# Nanobody design against a cysteine-rich CPCC domain-containing protein

The target was a cysteine-rich CPCC domain-containing protein from Bacillota.

Target sequence, possibly a single domain: MKKYQCPCCGYFTYNVPANEDCGYICPVCFWENDPFIASDNESSDSNHGITLKEAKLNFSTFGACEKEMVCYVRLPRDDEKEIS

Starting nanobody, numbered sequentially along the chain: EVQLVESGGGVVQPGGSLRLSCAASGFTLGDYNTYWYRQAAGIERELIAAIRTSGSTFYVDSVKGRFTISRDNSENTMYLQMNSLRAEDTGLYYCARQNEIIIRGRLIRLNEFSWGQGTLVTVSS

Modelled complex:
Amino acid sequence: MKKYQCPCCGYFTYNVPANEDCGYICPVCFWENDPFIASDNESSDSNHGITLKEAKLNFSTFGACEKEMVCYVRLPRDDEKEIS
Amino acid sequence: EVQLVESGGGVVQPGGSLRLSCAASGFTLGDYNTYWYRQAAGIERELIAAIRTSGSTFYVDSVKGRFTISRDNSENTMYLQMNSLRAEDTGLYYCARQNEIIIRGRLIRLNEFSWGQGTLVTVSS
């Protein structure tokens, strides 16, 4: 099954492209897919008003898109990592 | 008890129309993001349409312009109007609610859904 990258963490956790989904939650970073935001700087209602830019920084800092999600995420599987 | 009950499925000819209903009980439908999914034989369930608490709607490309999702909060019911039906629209149609938890007053949505039983739509000549 082809996998697609999560816009937040970049791991291949999506079953469909991000622009073809609404509401999927990435199991690695817990970003809820929001097809309505137009840029990384736009506030996402699906994600409590944070931007994708903030979520990416949060993931790199503590491993989830928001602190409250840290207990719910998991590490990426080998098949979710980028393969050259 | 959270319940979702789909109705309105049936057999129609290509080009026909159907209106599906999803009656919700045990929760207020407008407080949750809710969805229509369909499942054709031998395929996993696929997202068709969504309506968010804000009222914003989303459609997958294959149904844009043909299907309309809507919600009547006074009846606690969600609908899917399906026009210009094609043979490939045949399948079981499920309505779904995205489950949530509250931690210290913060609403957190889960990758877990409450599902109805499905209503069968058959498009055949």

All structures and binding effects described here were computed, not measured.

## Trial 1: R52Q, R109G, N111F

As far as binding the target went, R52Q, R109G and N111F together were predicted to be highly detrimental. In the starting nanobody, Arg52 in CDR2 and Arg109 in CDR3 formed salt bridges with target Asp34 and Glu32 respectively, while Asn111 hydrogen-bonded to the backbone of target Ile25. The variant could not be placed reliably. Lost charge pairing and added bulk were both plausible causes, and the starting sequence remained the working design.

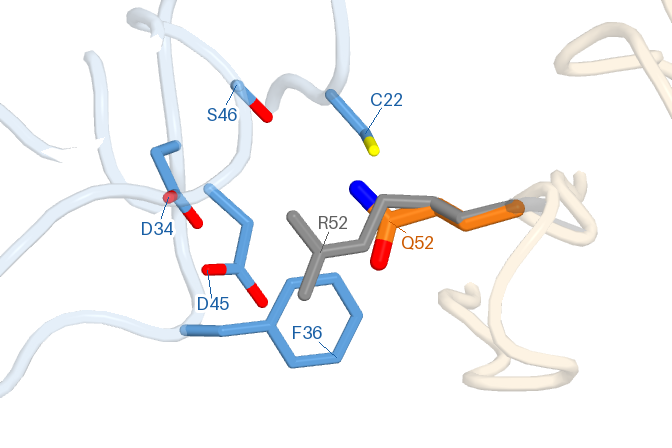
R52Q overlaid on the earlier pose, with the old side chain gray, the new one orange, and target Cys22, Asp34, Phe36, Asp45 and Ser46 blue. Throughout, dashed lines are the polar contacts of just the one model drawn; the text goes by what most predictions agree on, which may be fewer bonds.

## Trial 2: Q98K

The modelled interaction with the target benefited from Q98K. In CDR3, Gln98 had hydrogen-bonded to the backbone of target Gly23. Lysine kept that bond and also lay against target Gly23 and Ile25, suggesting that its longer aliphatic stem supplied packing while its tip still served as a donor. Q98K entered the working design.

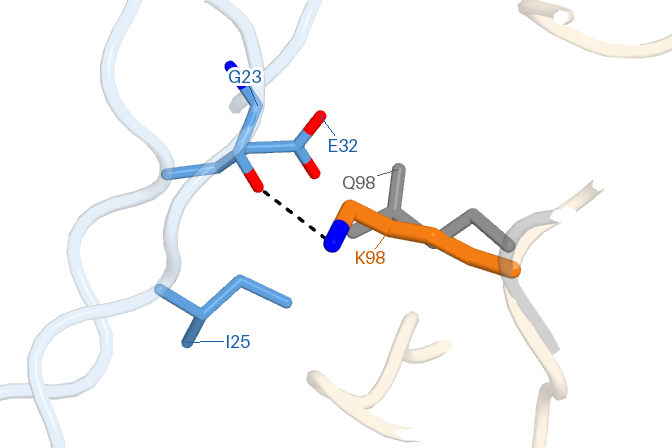
Q98K beside target Gly23, Ile25 and Glu32.

## Trial 3: K98T, R109Y, N111W

The predicted effect of K98T, R109Y and N111W was much weaker binding. These mutations shortened the side chain that reached target Gly23, removed the charge paired with target Glu32, and put a large indole where asparagine had met target Tyr24 and Ile25. No dependable complex emerged to distinguish these possible causes, and none of the mutations was kept.

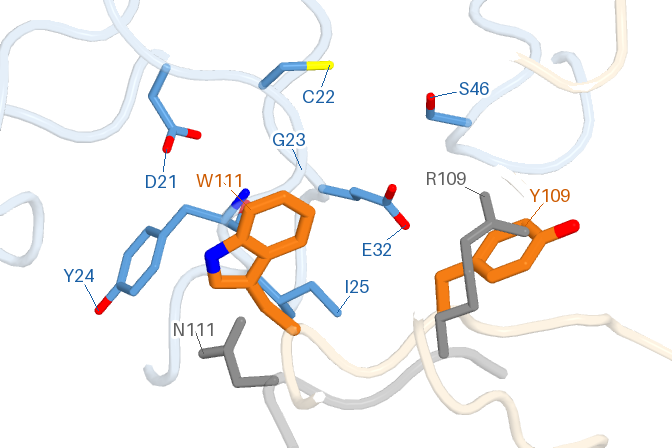
N111W and R109Y overlaid on the earlier pose, with target Asp21 to Ile25, Glu32 and Ser46.

## Trial 4: R104K

The computed estimate was that R104K left binding about unchanged. Arg104 in CDR3 only grazed target Lys67 and Glu68, and lysine made no lasting contact, so there was apparently little to lose here. The working design kept arginine.

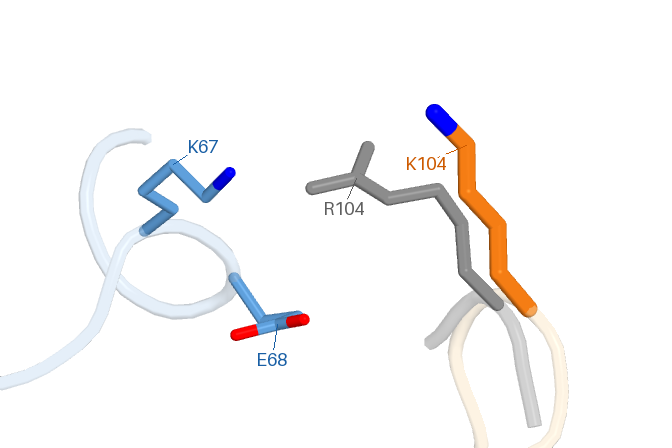
R104K with target Lys67 and Glu68.

## Trial 5: N111P

Against this target, N111P was predicted to be favorable. Binder Asn111 had rested on target Tyr24 and Ile25 and bonded to the Ile25 backbone. Proline gave up that bond and packed against target Ile25 and Phe30, a nonpolar surface that plausibly suited its compact ring. Elsewhere, binder Tyr35 met target Gly23, framework Glu44 met target Met1, and binder Arg106 gained a hydrogen bond to target His48. N111P was carried forward.

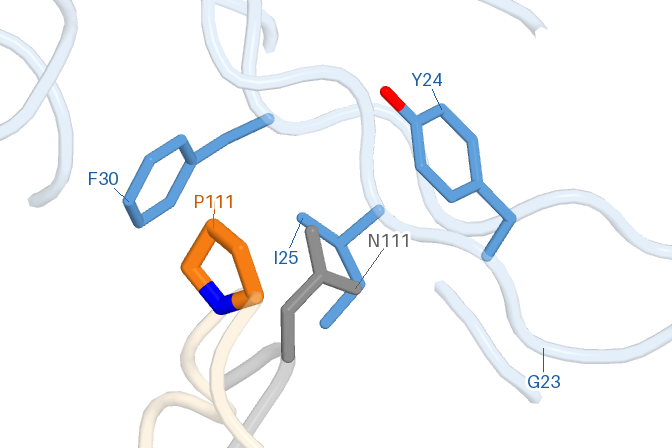
N111P with target Gly23, Tyr24, Ile25 and Phe30.

## Trial 6: F58N

For the F58N variant, binding was expected to be far weaker than the working design's. Phe58 in CDR2 had covered target Glu20, Asp21, Cys22 and Pro35, and with asparagine there was no convincing binding mode. A small polar amide probably could not replace a broad ring spanning separate target loops. Because this mutation came alone, the loss could be assigned to it, and Phe58 stayed.

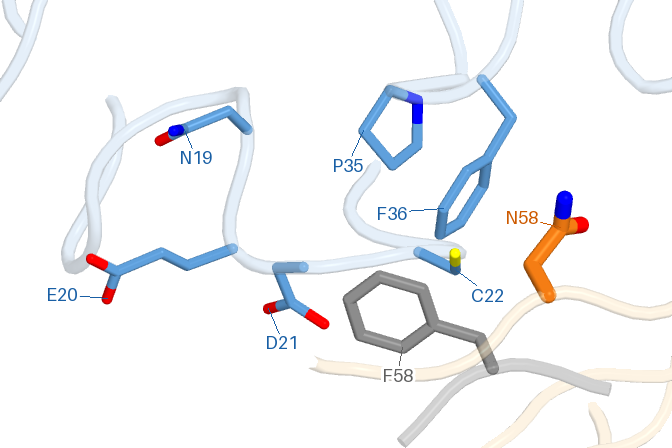
F58N with target Asn19 to Cys22, Pro35 and Phe36.

## Trial 7: A50Y, R52F, R104K

In terms of predicted binding, the combination of A50Y, R52F and R104K was severely detrimental. Binder Ala50 had sat against target Cys22, and binder Arg52 had engaged target Asp34, Phe36 and Ser46. The variant's placement was uncertain, but the new aromatic rings may have crowded this face of CDR2. R104K, neutral by itself earlier, was the least likely cause. The set was dropped.

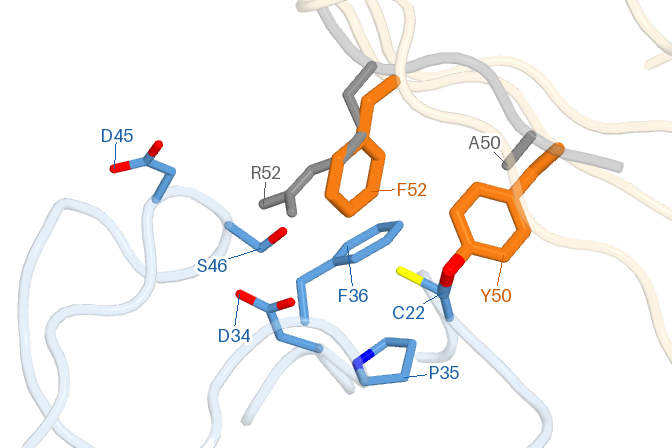
R52F and A50Y with target Cys22, Asp34 to Phe36, Asp45 and Ser46.

## Trial 8: A50V, S56R, I103Q

The modelled interaction was essentially unaffected by A50V, S56R and I103Q. Binder Val50 still touched target Cys22, and binder Arg56 still touched target Phe36. Where Ile103 had packed against target Glu68 and Tyr72, glutamine contacted only Tyr72 but added a hydrogen bond to it.

Binder Ile108 picked up target Glu68, while binder Tyr35 left target Gly23 and binder Leu107 lost its backbone bond to target His48. Gains and losses may have cancelled. The working design did not change.

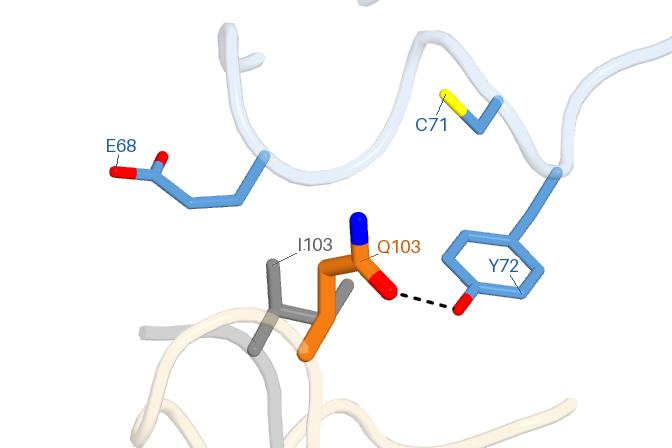
I103Q with target Glu68, Cys71 and Tyr72.

## Trial 9: R52N, S56T, F58K

The expected effect of R52N, S56T and F58K was a large drop in binding. All three changed the CDR2 surface lying over target Pro35 and Phe36, and no trustworthy pose resulted. Given trial 6, losing the binder's Phe58 ring could have been enough, although the other mutations may have contributed. All were discarded.

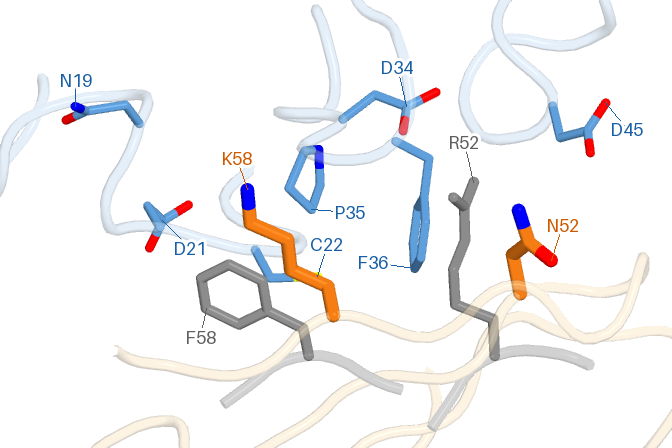
F58K and R52N with target Asn19, Asp21, Cys22, Asp34 to Phe36 and Asp45.

## Trial 10: Y35F

By prediction, Y35F left binding much as it was. Phenylalanine at this CDR1 position lay against target Gly23 as tyrosine had, suggesting that the hydroxyl added little. The backbone bond from binder Leu107 to target His48 disappeared without an evident cost. Tyr35 remained in the working design.

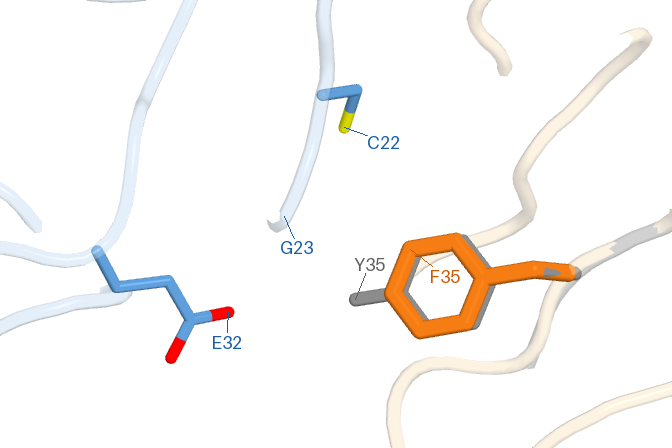
Y35F with target Cys22, Gly23 and Glu32.

## Trial 11: Y35M, T57L, K98T

Y35M, T57L and K98T were computed to be unfavorable for this target. Binder Tyr35 and Lys98 had both contacted target Gly23, whereas neither Met35 nor Thr98 held a stable contact. Binder position 57 only brushed target Phe36 before and after.

Binder Arg109 also lost its bond to the target Ser46 backbone. New contacts from binder Glu44 and Pro111 to target Asn15 and Pro27 evidently did not compensate. Uncovering target Gly23 was a plausible cause, and the mutations were not kept.

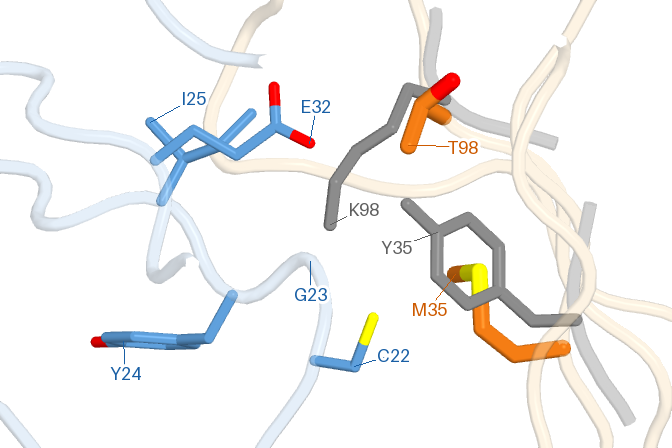
K98T and Y35M with target Cys22 to Ile25 and Glu32.

## Trial 12: R52N, R104G, P111N

With R52N, R104G and P111N, binding was expected to be on par with the working design's. Binder Asn52 stayed against target Phe36 but lacked arginine's links to target Asp34 and Ser46. Binder Asn111 traded target Phe30 for its original Tyr24 contact and Ile25 backbone bond, and binder Gly104 had no regular partner.

Binder Asn33, Tyr35 and Lys98 gained contacts with target Ser46, Cys22 and Glu32 respectively, which may have offset the losses. Neither Arg52 nor Pro111 appeared indispensable to the binder, though the working design retained both.

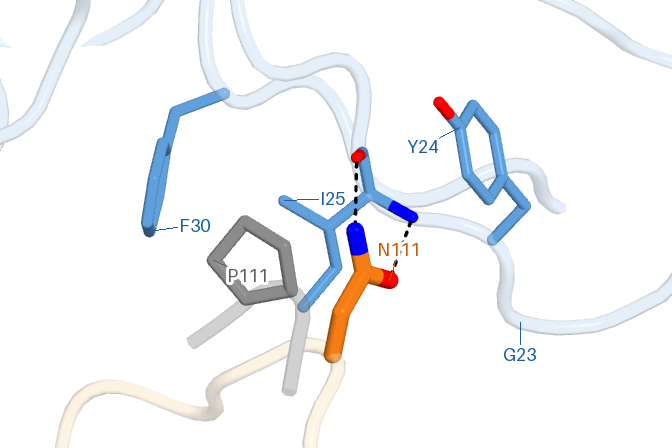
P111N with target Gly23, Tyr24, Ile25 and Phe30.

## Trial 13: R52K, K98R, I103V

For binding the target, R52K, K98R and I103V were predicted to be beneficial. Binder Lys52 preserved arginine's contacts with target Asp34, Phe36 and Ser46 and added a salt bridge to target Asp45. Binder Arg98 still bonded to the target Gly23 backbone and leaned on Ile25, while binder Val103 maintained the packing against target Glu68 and Tyr72.

Binder Ile108 also reached target Glu68, although binder Arg106 lost its hydrogen bond to target His48. Fuller pairing with the acidic patch was a reasonable explanation, but no mutation was isolated. All three joined the working design.

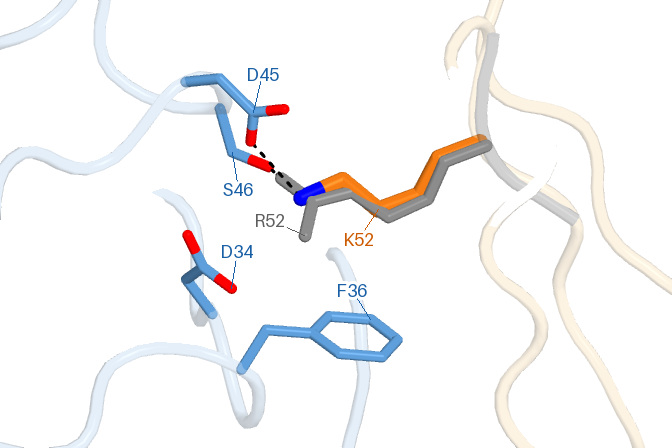
R52K with target Asp34, Phe36, Asp45 and Ser46.

## Trial 14: V103L

The modelled interaction with the target suffered with V103L. Valine had touched target Glu68 and Tyr72, and leucine kept only Tyr72. Binder Arg106 and Leu107 also lost their contacts with target His48. Leucine branches farther from the backbone than valine or isoleucine, so its shape may have shifted this stretch of CDR3. Val103 stayed in the binder.

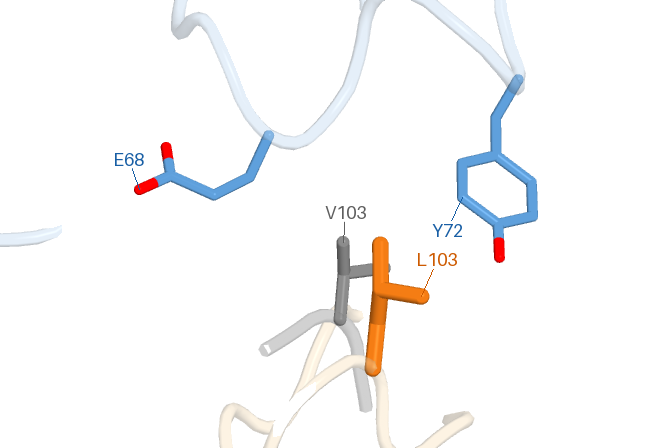
V103L with target Glu68 and Tyr72.

## Trial 15: N99D, E100Q, P111L

The predicted result of N99D, E100Q and P111L was binding neither clearly stronger nor weaker. Binder positions 99 and 100 had no persistent contacts in either form. Leu111 covered target Ile25, Pro27 and Phe30 as proline now did, consistent with a patch that accepted aliphatic side chains. Binder Lys52 lost target Asp34 and Phe36, and binder Tyr35 lost target Gly23, while binder Ile108 gained target Tyr72. The contacts did not fully explain the even outcome, and the set was not adopted.

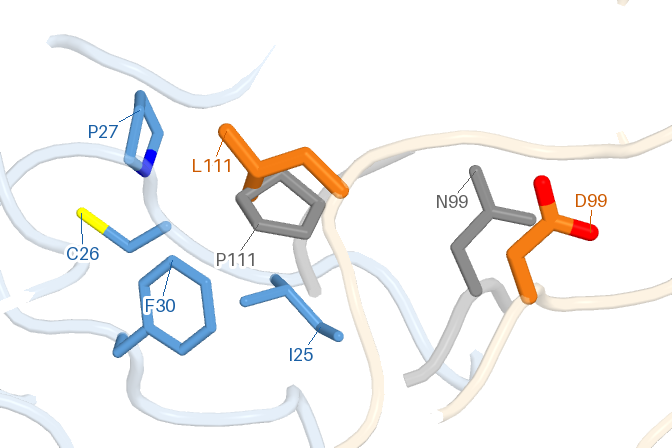
P111L and N99D with target Ile25, Cys26, Pro27 and Phe30.

## Trial 16: R98Y, R104Y, R106N

The calculations suggested that R98Y, R104Y and R106N left binding roughly unchanged. Binder Tyr98 kept the bond to the target Gly23 backbone and added one to that of Ile25, packing against both residues. Binder Asn106 replaced salt bridges to target Glu66 and Glu68 with a hydrogen bond to Glu68, and binder Tyr104 found no steady partner. A gain at position 98 may have balanced a loss at 106. The working design kept its arginines.

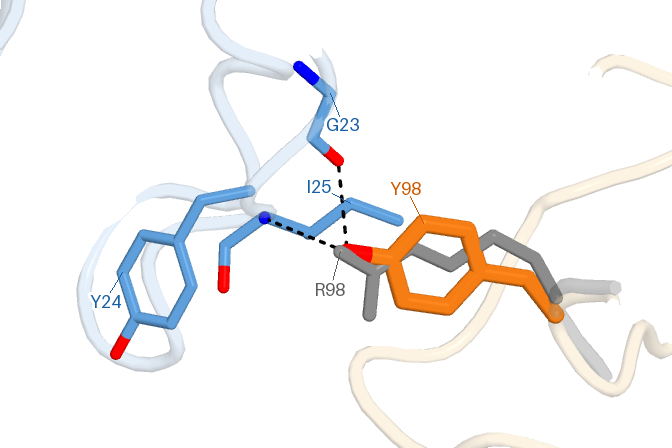
R98Y with target Gly23, Tyr24 and Ile25.

## Trial 17: S56R, R104K, L110A

Against the target, S56R, R104K and L110A were modelled as strongly unfavorable. Binder Leu110 had packed against target Phe30, whereas alanine only skimmed target Ile25. Binder Val103 lost target Glu68, and binder Arg106 and Leu107 lost target His48, although CDR1 gained contacts.

Binder Arg56 still met target Phe36, and both S56R and R104K had appeared in neutral variants. Loss of the leucine's hydrophobic support was therefore the leading suspect, though it was not tested alone. The set was rejected.

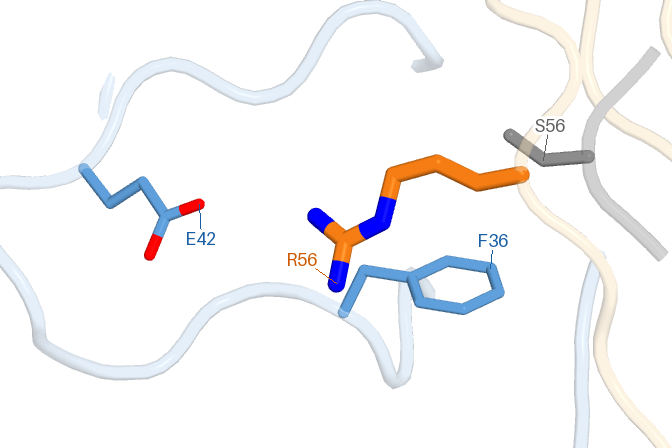
S56R with target Phe36 and Glu42.

## Trial 18: R104N, L107I, F113L

The variant with R104N, L107I and F113L was expected to bind more strongly than the working design. Binder Asn104 gave up a marginal contact with target Glu68, and binder position 113 had no stable contact before or after. Binder Ile107 only grazed target His48, without the earlier backbone bond. Binder Asn33 gained a hydrogen bond to target Glu32, while binder Val103 lost target Glu68. These contacts did not readily explain the improvement. All three mutations were carried forward.

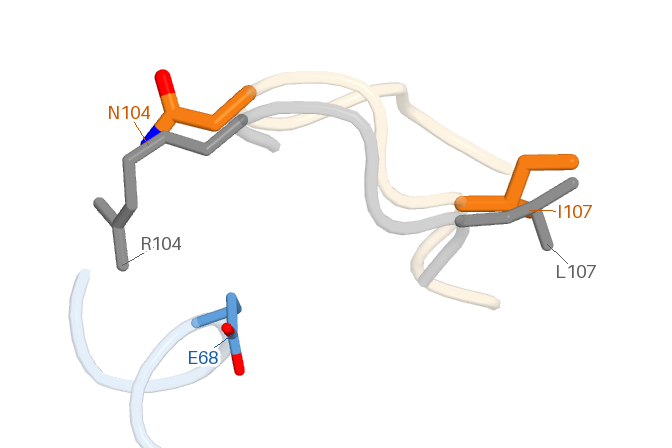
L107I and R104N with target Glu68.

## Trial 19: Y35P, R106Y, I108L

As far as predicted binding went, Y35P, R106Y and I108L were neutral. Binder Tyr106 exchanged arginine's salt bridges for hydrogen bonds to target His48 and Glu66. Binder Leu108 kept target Phe30 and Met69 and also reached Tyr72. On the other hand, binder Pro35 no longer met target Gly23, and binder Arg109 lost its links to target Glu32 and Ser46. The changes may have offset each other, and the working design stood.

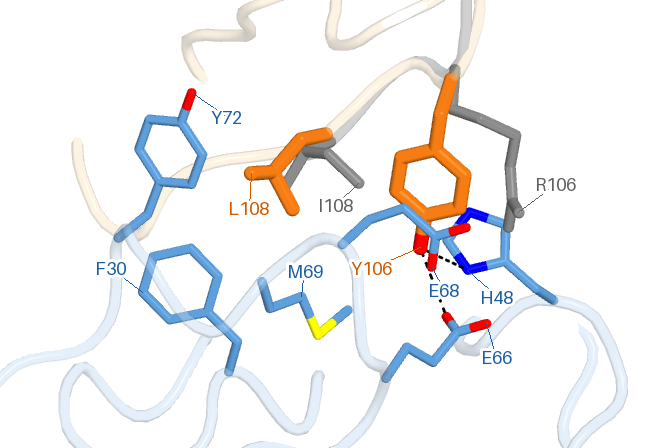
R106Y and I108L with target Phe30, His48, Glu66, Glu68, Met69 and Tyr72.

## Final design

The best design came from trial 18 and differed from the start by R52K, Q98R, I103V, R104N, L107I, N111P and F113L. It was predicted to bind far better than the starting nanobody, with a confidently modelled interface.

Final sequence: EVQLVESGGGVVQPGGSLRLSCAASGFTLGDYNTYWYRQAAGIERELIAAIKTSGSTFYVDSVKGRFTISRDNSENTMYLQMNSLRAEDTGLYYCARRNEIIVNGRIIRLPELSWGQGTLVTVSS

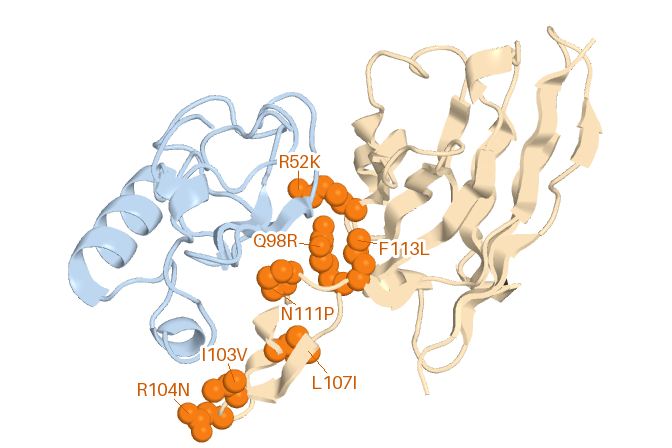
The final complex, with the target pale blue, the binder pale orange and side chains that differ from the start as orange spheres.

## What the target wants from a binder

The predictions favored an aromatic ring at binder position 58, spanning target Glu20 to Cys22, Pro35 and Phe36. They also favored aliphatic CDR3 side chains around target Phe30, supplied by Ile108, Leu110 and Pro111. Binder position 98 did best with a long side chain that both bonded to the target Gly23 backbone and packed against Ile25, as lysine, arginine and tyrosine did. At binder position 103, beside target Tyr72, valine was preferred to leucine.

The best design also met acidic patches with positive charge: binder Lys52 with target Asp34 and Asp45, binder Arg109 with target Glu32, and binder Arg106 with target Glu66 and Glu68. These pairings appeared negotiable, since neutral variants lost them while gaining other contacts.

The predictions argued most directly against F58N and V103L. On the less certain evidence of combined mutations, they also favored avoiding alanine at binder position 110, threonine at 98, replacement of Arg109, and bulky aromatics at 50, 52 or 111.